At the heart of this site sits a helical glutamate, a negatively charged side chain close to an oily patch, so a binder has to satisfy both charge and grease within a small area. The target is a DUF1987 domain-containing protein from bacteria, and the sequence used may be only one domain of it. The binder is a nanobody. Each effect on binding described here comes from calculations on modelled structures, not from an experiment.

Target sequence: MEPIHREATTSTPTIHFDPVQHVLQISGESYPENAIAYYAPLIDALSTYLGEPAANLTIKLNVRYLNTSSVKSLMDIFDIADEAHRRGQTVEVYWYHDIDDDRSLQIAEEFSEDLTLPFHTEALSNGNTV

Starting nanobody: QVQLQESGGGLVQAGGSLRLSCAGSGRTDDIFRYAWFRQAPGKEREFVSSINRISGSAVYRDSVKGRFTIARDNAANAVYLQMNSLKPEDTAVYYCAARDFGSGDYYWGQGTQVTVSS

Predicted complex (target, then binder):
Amino acid sequence: MEPIHREATTSTPTIHFDPVQHVLQISGESYPENAIAYYAPLIDALSTYLGEPAANLTIKLNVRYLNTSSVKSLMDIFDIADEAHRRGQTVEVYWYHDIDDDRSLQIAEEFSEDLTLPFHTEALSNGNTV
Amino acid sequence: QVQLQESGGGLVQAGGSLRLSCAGSGRTDDIFRYAWFRQAPGKEREFVSSINRISGSAVYRDSVKGRFTIARDNAANAVYLQMNSLKPEDTAVYYCAARDFGSGDYYWGQGTQVTVSS
Repeated sequence: MEPIHREATTSTPTIHFDPVQHVLQISGESYPENAIAYYAPLIDALSTYLGEPAANLTIKLNVRYLNTSSVKSLMDIFDIADEAHRRGQTVEVYWYHDIDDDRSLQIAEEFSEDLTLPFHTEALSNGNTV
Repeated sequence: QVQLQESGGGLVQAGGSLRLSCAGSGRTDDIFRYAWFRQAPGKEREFVSSINRISGSAVYRDSVKGRFTIARDNAANAVYLQMNSLKPEDTAVYYCAARDFGSGDYYWGQGTQVTVSS
């Protein structure tokens, strides 16, 4: 499976999906004009990747802002991951937020409410990156 | 700015069914999650079920799984709770609740009494 790497723009995050290292990283802000089109390649790749019973995945997020359509796309990503977890695959989420960013933490807690997979929130001190 | 009104409570025999409804009014477009809570006399309010308004994903407290079903009707700004196989321990005031995406605070309805007789 081909990796995905997308550089951040003013309105879209950095995305790095590495199927060899079993890691998906999403960092930054997301408010594309067409979130369905923006996220569709990633969602399709994840569905294919996690369709393999032996596949595992660690999802790492450092997200500061999401528009409504990006929330829906991220919900789809988490639902794919959670279904793989329920089938017995090793899938977990690490949500990183700046230590004083209560809004980002509240967003993470909202997403985690519907999920059964391991979902970890971790505060970052100044100077750390994911 | 969001008002919630429950209906459908009442008296029912053990093993029976009730359907609770909750109508939302005001600025309901920003609601991300509906929930039902209940409170029996002398006890703390406890979570029963919630539903993601966008995805339809539902969560249930363990003691009601398989007996209760939450659903939403976004066109009507409504949520309901179908309660089957009712037991006396389900007796409580049932509260509808709603919250915006990422909010720490629910909007609350006034409650509807459910009484299950043996």

Both chains are numbered sequentially from their first residue, not by an antibody scheme. The glutamate is Glu110 of the target. In the starting model, Arg33 in the binder's CDR1 forms a salt bridge with it and with target Asp114, hydrogen-bonds to the backbone of Glu110, and lies against target Glu113. Arg99 in CDR3 forms salt bridges with Glu110 and Glu113. Beside these charges, binder Phe101 rests on target Val71, Ile107, Glu110 and Phe111, while its backbone hydrogen-bonds to target Arg103. The backbone of binder Gly102 bonds to Glu110. Binder Phe32 covers Val71, Met75 and Glu110, and in CDR2, Ile54 sits on Lys72 and Met75 while Asn52 hydrogen-bonds to Asp114.

The first candidate carries p.Ile54Phe + p.Ser103Val. Ile54 of CDR2 covers target Lys72 and Met75, and Ser103 of CDR3 only grazes Glu110. For the binder carrying both mutations, the association with the target is predicted to be strongly disfavored relative to the starting design, which remains the reference. The model gives no reliable placement for either new side chain. Phenylalanine is larger than isoleucine and may not fit the same space, but the two mutations cannot be separated.

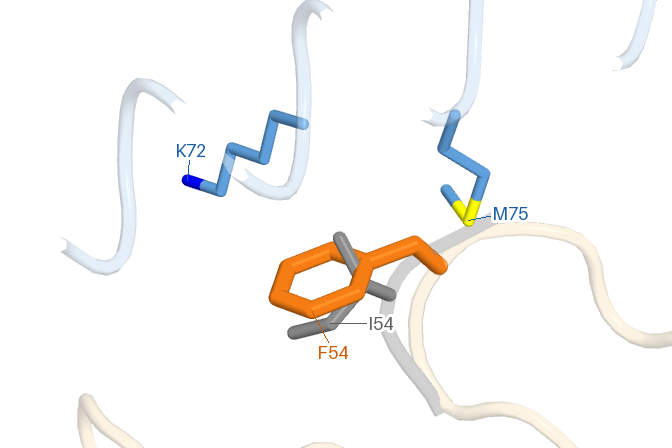
Close-up of p.Ile54Phe, with the old side chain in gray, the new one in orange and target residues Lys72 and Met75 in blue. Each close-up shows one of several predicted models, with close polar atoms joined by dashes; the text goes by what most predictions agree on, which may be fewer bonds.

The next candidate carries p.Ser57Lys + p.Arg99Lys. Ser57 of CDR2 lies against target Asp114, and Arg99 of CDR3 bridges Glu110 and Glu113. With the starting design as the baseline, the pair is predicted to raise affinity for the target by a large margin, and both mutations are carried forward. Lys57 now forms a salt bridge with target Asp79 and still touches Asp114, although it comes near the like-charged Arg86. Lys99 keeps its salt bridge with Glu110 but gives up Glu113. The new charge pairing at position 57 probably helps, yet the gain belongs to the pair as tested.

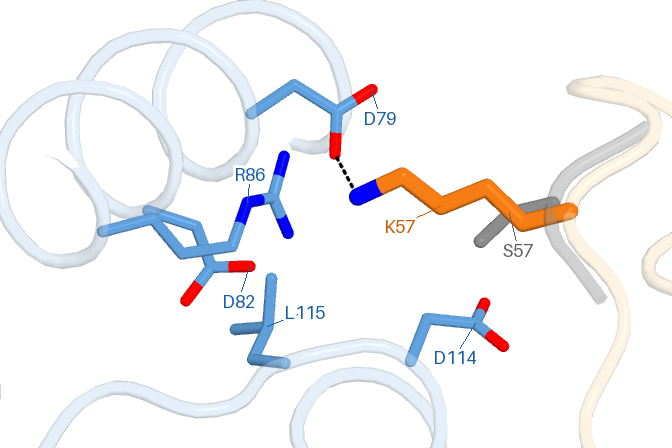
Close-up of p.Ser57Lys with target residues Asp79, Asp82, Arg86, Asp114 and Leu115.

A triple mutant follows, p.Lys99Arg + p.Asp100His + p.Phe101Ile, all in CDR3. Lys99 pairs with Glu110, Asp100 merely brushes it, and Phe101 spans Val71, Ile107, Glu110 and Phe111, with its backbone bonded to Arg103. The variant's engagement with the target likely fades, and the predicted loss is large, so the best design so far stands. Arg99 regains Glu113 alongside Glu110, but His100 has no steady contact and Ile101 keeps only Ile107 and Glu110. The backbone bonds of residues 101 and 102 disappear, although Phe32 gains contact with Phe111. The smaller, non-aromatic isoleucine may cover the oily patch less fully.

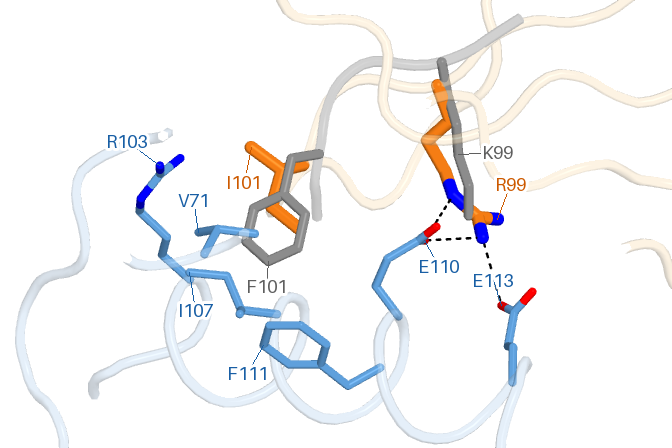
Close-up of p.Phe101Ile and p.Lys99Arg with target residues Val71, Arg103, Ile107, Glu110, Phe111 and Glu113.

The candidate p.Lys99Tyr + p.Phe101Asp changes two of the same CDR3 positions: the lysine paired with Glu110, and the phenylalanine seated on the oily patch. For the binder in complex with the target, this is predicted to be a strongly affinity-reducing combination, and it is not kept. Neither new side chain has a trustworthy position in the model. The likely problem is charge: the pair removes a positive group and adds a negative one close to Glu110.

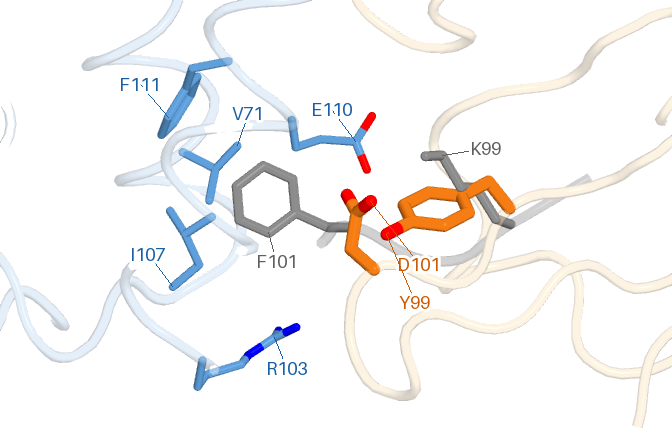
Close-up of p.Phe101Asp and p.Lys99Tyr, the variant laid onto the earlier design's pose, with target residues Val71, Arg103, Ile107, Glu110 and Phe111.

Next comes a single mutation, p.Ser103Asp. Ser103, late in CDR3, makes only slight contact with target Arg103 and Glu110. p.Ser103Asp — predicted call: much worse, and serine stays. Asp103 reaches only the edge of target Gln106, and the neighboring Gly102 loses its backbone bond to Glu110. The added negative charge may sit poorly near Glu110, at least with the rest of the loop as it is here.

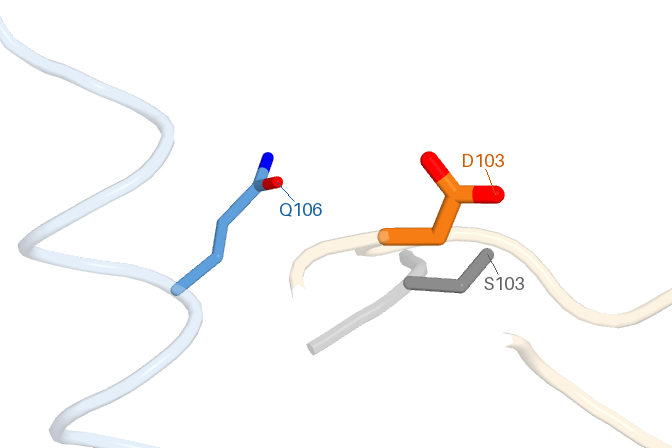
Close-up of p.Ser103Asp with target residue Gln106.

The candidate p.Phe32Trp + p.Phe101Met alters both aromatic residues that cover the oily patch. Phe32 of CDR1 touches Val71, Met75 and Glu110, while Phe101 holds Val71, Ile107, Glu110 and Phe111. In the computed ranking, the pair appears to compromise binding severely, and the best design so far is unchanged. Trp32 exchanges Met75 for Ile107, and Met101 keeps only Ile107 and Glu110. The backbone bond from residue 101 to Arg103 is gone, as are those linking Arg33 and Gly102 to Glu110. The bulkier tryptophan may displace its neighbors, but the share owed to each mutation is unknown.

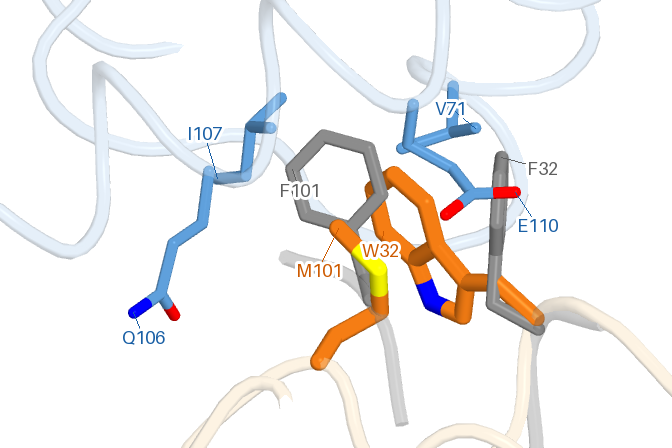
Close-up of p.Phe101Met and p.Phe32Trp, the old binder laid onto the new pose, with target residues Val71, Gln106, Ile107 and Glu110.

The candidate p.Arg33His + p.Lys57His + p.Phe101Val touches all three binding loops. Arg33 forms salt bridges with Glu110, Glu113 and Asp114, Lys57 pairs with Asp79, and Phe101 fills its usual place on the oily patch. For the binder carrying these mutations, the association with the target is predicted to be heavily disfavored relative to the best design so far, which is retained. No dependable position emerges for any of the three. Histidine usually carries less positive charge than arginine or lysine, which may weaken the pull toward this acidic surface.

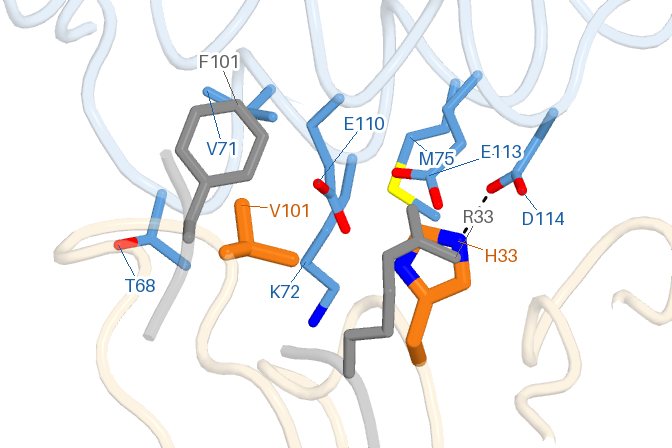
Close-up of p.Phe101Val and p.Arg33His with target residues Thr68, Val71, Lys72, Met75, Glu110, Glu113 and Asp114.

In p.Arg33Lys + p.Lys99Arg, the two basic residues around Glu110 trade identities. Arg33 serves Glu110, Glu113 and Asp114 together, and Lys99 pairs with Glu110 alone. With the best design so far as the baseline, the exchange is predicted to lower affinity for the target greatly, and neither mutation is adopted. The model cannot place the new side chains with confidence. Total charge is unchanged, so charge alone does not explain the loss. Lysine has a smaller charged group than arginine and may not serve as many partners from position 33.

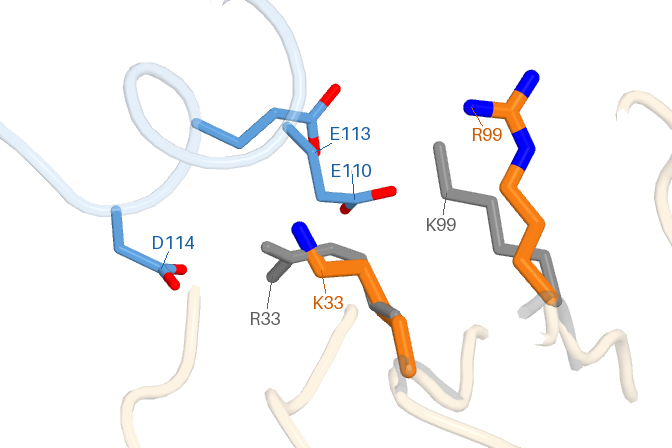
Close-up of p.Arg33Lys and p.Lys99Arg, the variant laid onto the earlier design's pose, with target residues Glu110, Glu113 and Asp114.

Then p.Asp100His is tried by itself. Asp100 sits in CDR3 next to Phe101 but only skims Glu110. The variant's engagement with the target likely remains steady, and aspartate is kept. His100 skims Glu110 in the same way, so a change of side chain here probably matters little because so little contact is at stake. It also suggests that His100 alone does not account for the failure of the earlier triple mutant.

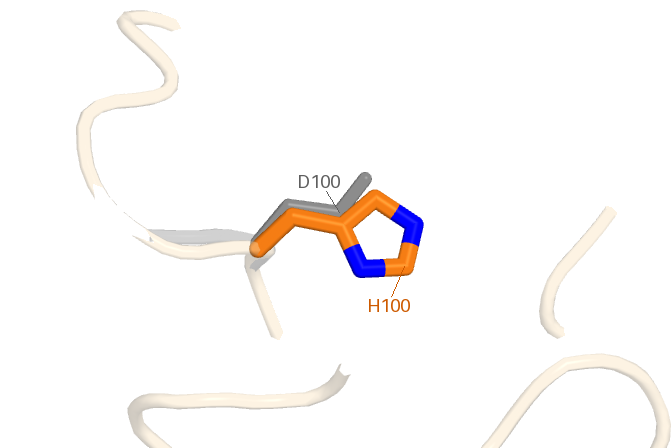
Close-up of p.Asp100His, with no target residue close enough to be drawn.

The candidate p.Phe101Leu + p.Gly102Leu changes two adjacent CDR3 residues. Phe101 provides its broad contact and a backbone bond to Arg103, and the backbone of Gly102 bonds to both Arg103 and Glu110. For the binder in complex with the target, this is predicted to be a strongly affinity-reducing pair, and it is set aside. Leu101 still reaches Val71, Ile107 and Glu110 but loses Phe111, and the backbone bonds of both residues vanish. Ile54 also loses Met75. New contacts appear elsewhere, including a hydrogen bond from binder Asp30 to target Thr68, without making up the difference. Leucine's bulk at position 102, where glycine has no side chain, may disturb the loop.

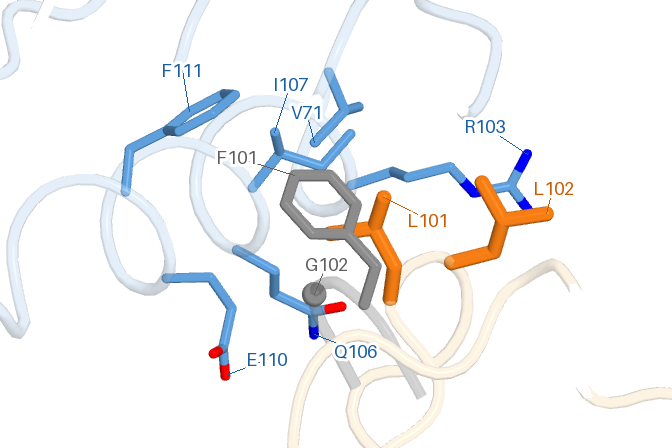
Close-up of p.Phe101Leu and p.Gly102Leu with target residues Val71, Arg103, Gln106, Ile107, Glu110 and Phe111.

The single mutation p.Ser50Asn lies at the start of the CDR2 region, where Ser50 has no steady contact with the target. p.Ser50Asn — predicted call: better, and asparagine joins the best design so far. Asn50 hydrogen-bonds to target Glu113. Its side chain is longer than serine's and still polar, which probably lets it reach an acidic partner that Lys99 no longer holds.

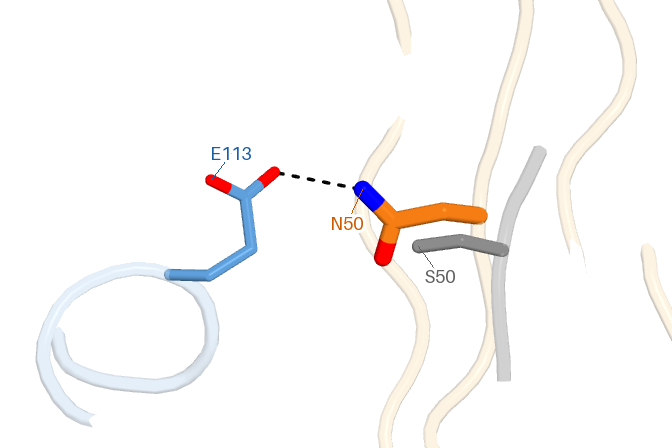
Close-up of p.Ser50Asn with target residue Glu113.

Position 103 returns with p.Ser103Gly, again a single mutation. Ser103 still makes only light contact with target Arg103 and Glu110. In the computed ranking, the mutation appears to compromise binding badly, and serine is retained. Gly103 keeps the faint touch on Glu110 and loses the one on Arg103. So small a change in contacts does not explain so large a predicted loss.

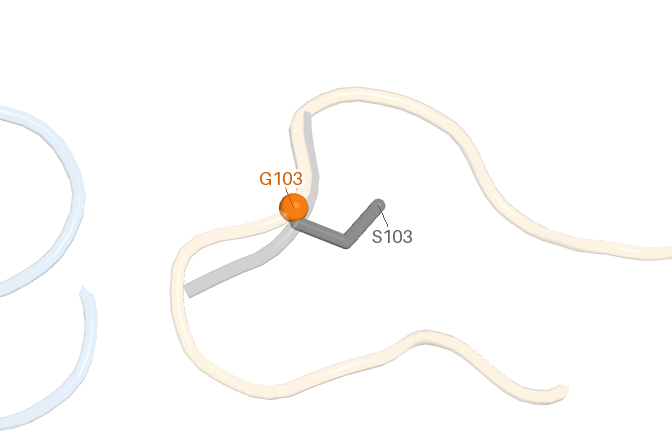
Close-up of p.Ser103Gly, with no target residue close enough to be drawn.

The candidate p.Lys57Ala + p.Asp100Lys + p.Phe101Lys removes one lysine and adds two. Lys57 bridges Asp79 and touches Asp114, Asp100 grazes Glu110, and Phe101 covers the oily patch. For the binder carrying this set, the association with the target is predicted to be far less favored than for the best design so far, which stands. None of the three has a reliable modelled position. Lysine is a poor substitute for an aromatic ring on an oily surface, a likely though unisolated cause.

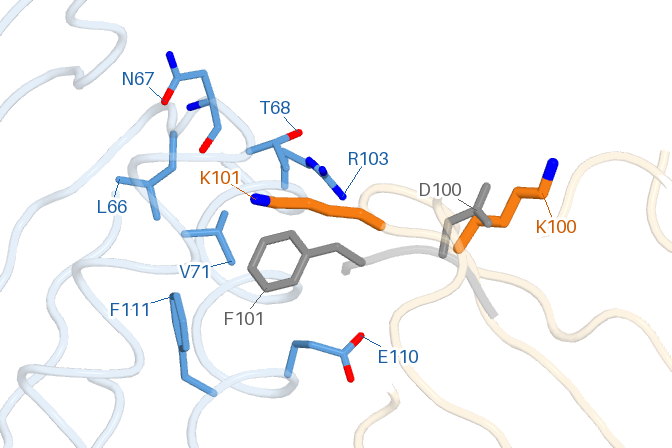
Close-up of p.Phe101Lys and p.Asp100Lys, the variant laid onto the earlier design's pose, with target residues Leu66, Asn67, Thr68, Val71, Arg103, Glu110 and Phe111.

In p.Asp100Glu + p.Ser103Asp, two lightly engaged CDR3 residues change together. Asp100 brushes Glu110, and Ser103 brushes Arg103 and Glu110. With the best design so far as the baseline, the pair is predicted to keep affinity for the target about level, and it is not carried forward. Both new side chains make the same faint contacts as the old ones, which fits the flat result. Asp103 fared much worse alone, but that test lacked both Asn50 and Glu100, so what rescues it is uncertain.

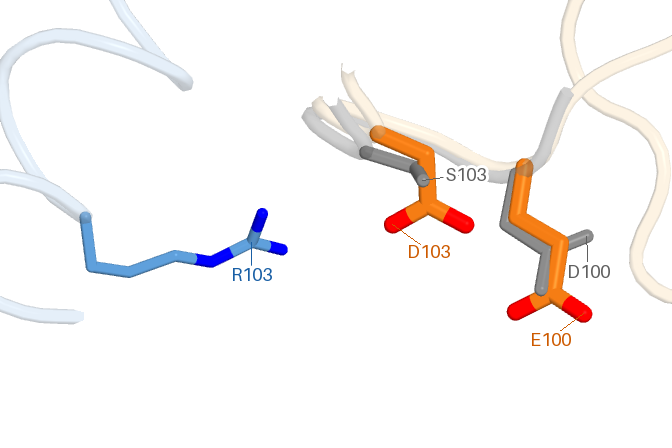
Close-up of p.Ser103Asp and p.Asp100Glu with target residue Arg103.

The candidate p.Asp100Asn + p.Phe101Ile + p.Gly104Asp extends the changes to position 104, where glycine lightly touches target Gln106. Asp100 grazes Glu110, and Phe101 makes its broad contact. The variant's engagement with the target likely fades, again by a large predicted margin, and nothing is adopted. Asp104 gains a hydrogen bond to Gln106, and Arg33 gains a salt bridge with Glu113. Against this, Asn100 has no steady contact, Ile101 retains only Ile107, and Gly102 loses its backbone bonds to Arg103 and Glu110. One new polar contact probably cannot offset the lost hydrophobic cover.

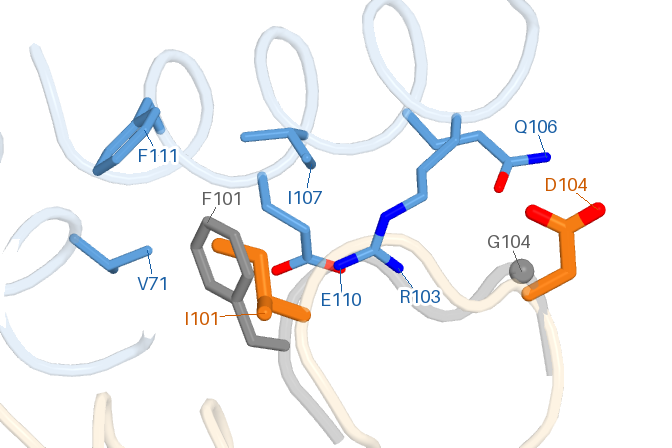
Close-up of p.Phe101Ile and p.Gly104Asp with target residues Val71, Arg103, Gln106, Ile107, Glu110 and Phe111.

With p.Phe101Tyr + p.Gly104Phe, position 101 stays aromatic and position 104 becomes so. Phe101 holds Val71, Ile107, Glu110 and Phe111, while Gly104 just meets Gln106. For the binder in complex with the target, this is predicted to be a strongly affinity-reducing change, and the best design so far is kept. Neither side chain is placed dependably. Tyrosine adds a polar hydroxyl to a ring that sits against oily residues, which may be unwelcome, but the large Phe104 could equally be responsible.

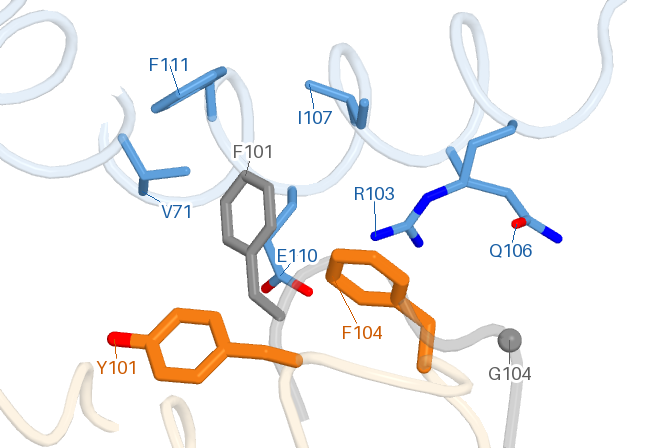
Close-up of p.Phe101Tyr and p.Gly104Phe, the variant laid onto the earlier design's pose, with target residues Val71, Arg103, Gln106, Ile107, Glu110 and Phe111.

The candidate p.Asp100Glu + p.Ser103Asp + p.Gly104Arg combines the earlier level pair with arginine at position 104. Asp100, Ser103 and Gly104 all make only slight contacts, with Glu110, with Arg103 and Glu110, and with Gln106 respectively. The triple — predicted call: better, and all three mutations are carried forward. Arg104 forms salt bridges with target Asp102 and Glu109 and lies on Gln106. Asp103 now pairs with target Arg103, while Glu100 still only skims Glu110. Gly102 loses its backbone bond to Arg103. Because the other two mutations were level without it, Arg104 is the likely source of the gain in this setting, through its opposite charge to Asp102 and Glu109.

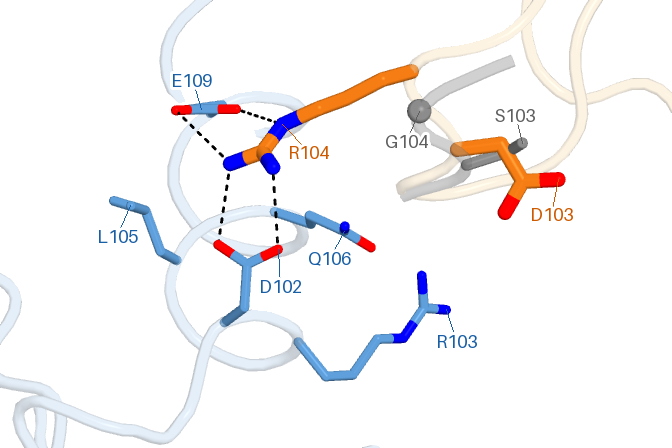
Close-up of p.Gly104Arg and p.Ser103Asp with target residues Asp102, Arg103, Leu105, Gln106 and Glu109.

That triple completes the series and gives the overall best design, predicted to bind far better than the starting nanobody. It differs from the start by p.Ser50Asn, p.Ser57Lys, p.Arg99Lys, p.Asp100Glu, p.Ser103Asp and p.Gly104Arg.

Best design: QVQLQESGGGLVQAGGSLRLSCAGSGRTDDIFRYAWFRQAPGKEREFVSNINRISGKAVYRDSVKGRFTIARDNAANAVYLQMNSLKPEDTAVYYCAAKEFGDRDYYWGQGTQVTVSS

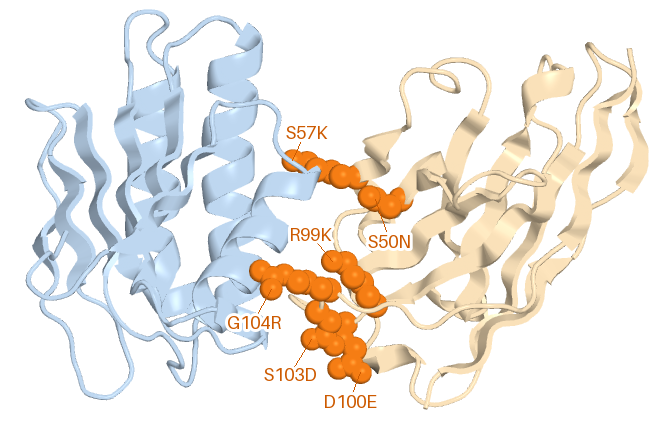
The whole complex of the best design, with the target in pale blue, the binder in pale orange and the side chains that differ from the start as orange spheres.

Taken together, the predictions favor a binder that sets basic and polar side chains against the target's acidic residues while keeping an aromatic ring on its oily patch. Position 101 calls for phenylalanine, over Val71, Ile107 and Phe111. Isoleucine, valine, leucine, methionine, tyrosine, aspartate and lysine all appear there only in losing candidates, though never alone. Phe32 and Gly102 are also best left in place, on thinner evidence, since each was changed only once and in company.

Around Glu110, the predictions favor arginine at position 33 and lysine at position 99, although no test isolates either. Lys57 suits Asp79, and replacing it with histidine or alanine accompanies large losses, again in combinations. Asn50 has the clearest support, as a single mutation that gains Glu113. Arg104 answers Asp102 and Glu109, whereas aspartate and phenylalanine at that position occur only in losing sets.

Position 100 tolerates histidine alone, and glutamate beside Asp103, with little predicted effect. Position 103 depends on its surroundings: glycine or aspartate alone is strongly disfavored, yet aspartate is acceptable with Glu100 and Asn50 present, and pairs with target Arg103 once Arg104 is added. The predictions therefore advise against trimming the ring at position 101, against giving up positive charge near the acidic residues, and against judging a CDR3 mutation apart from its neighbors.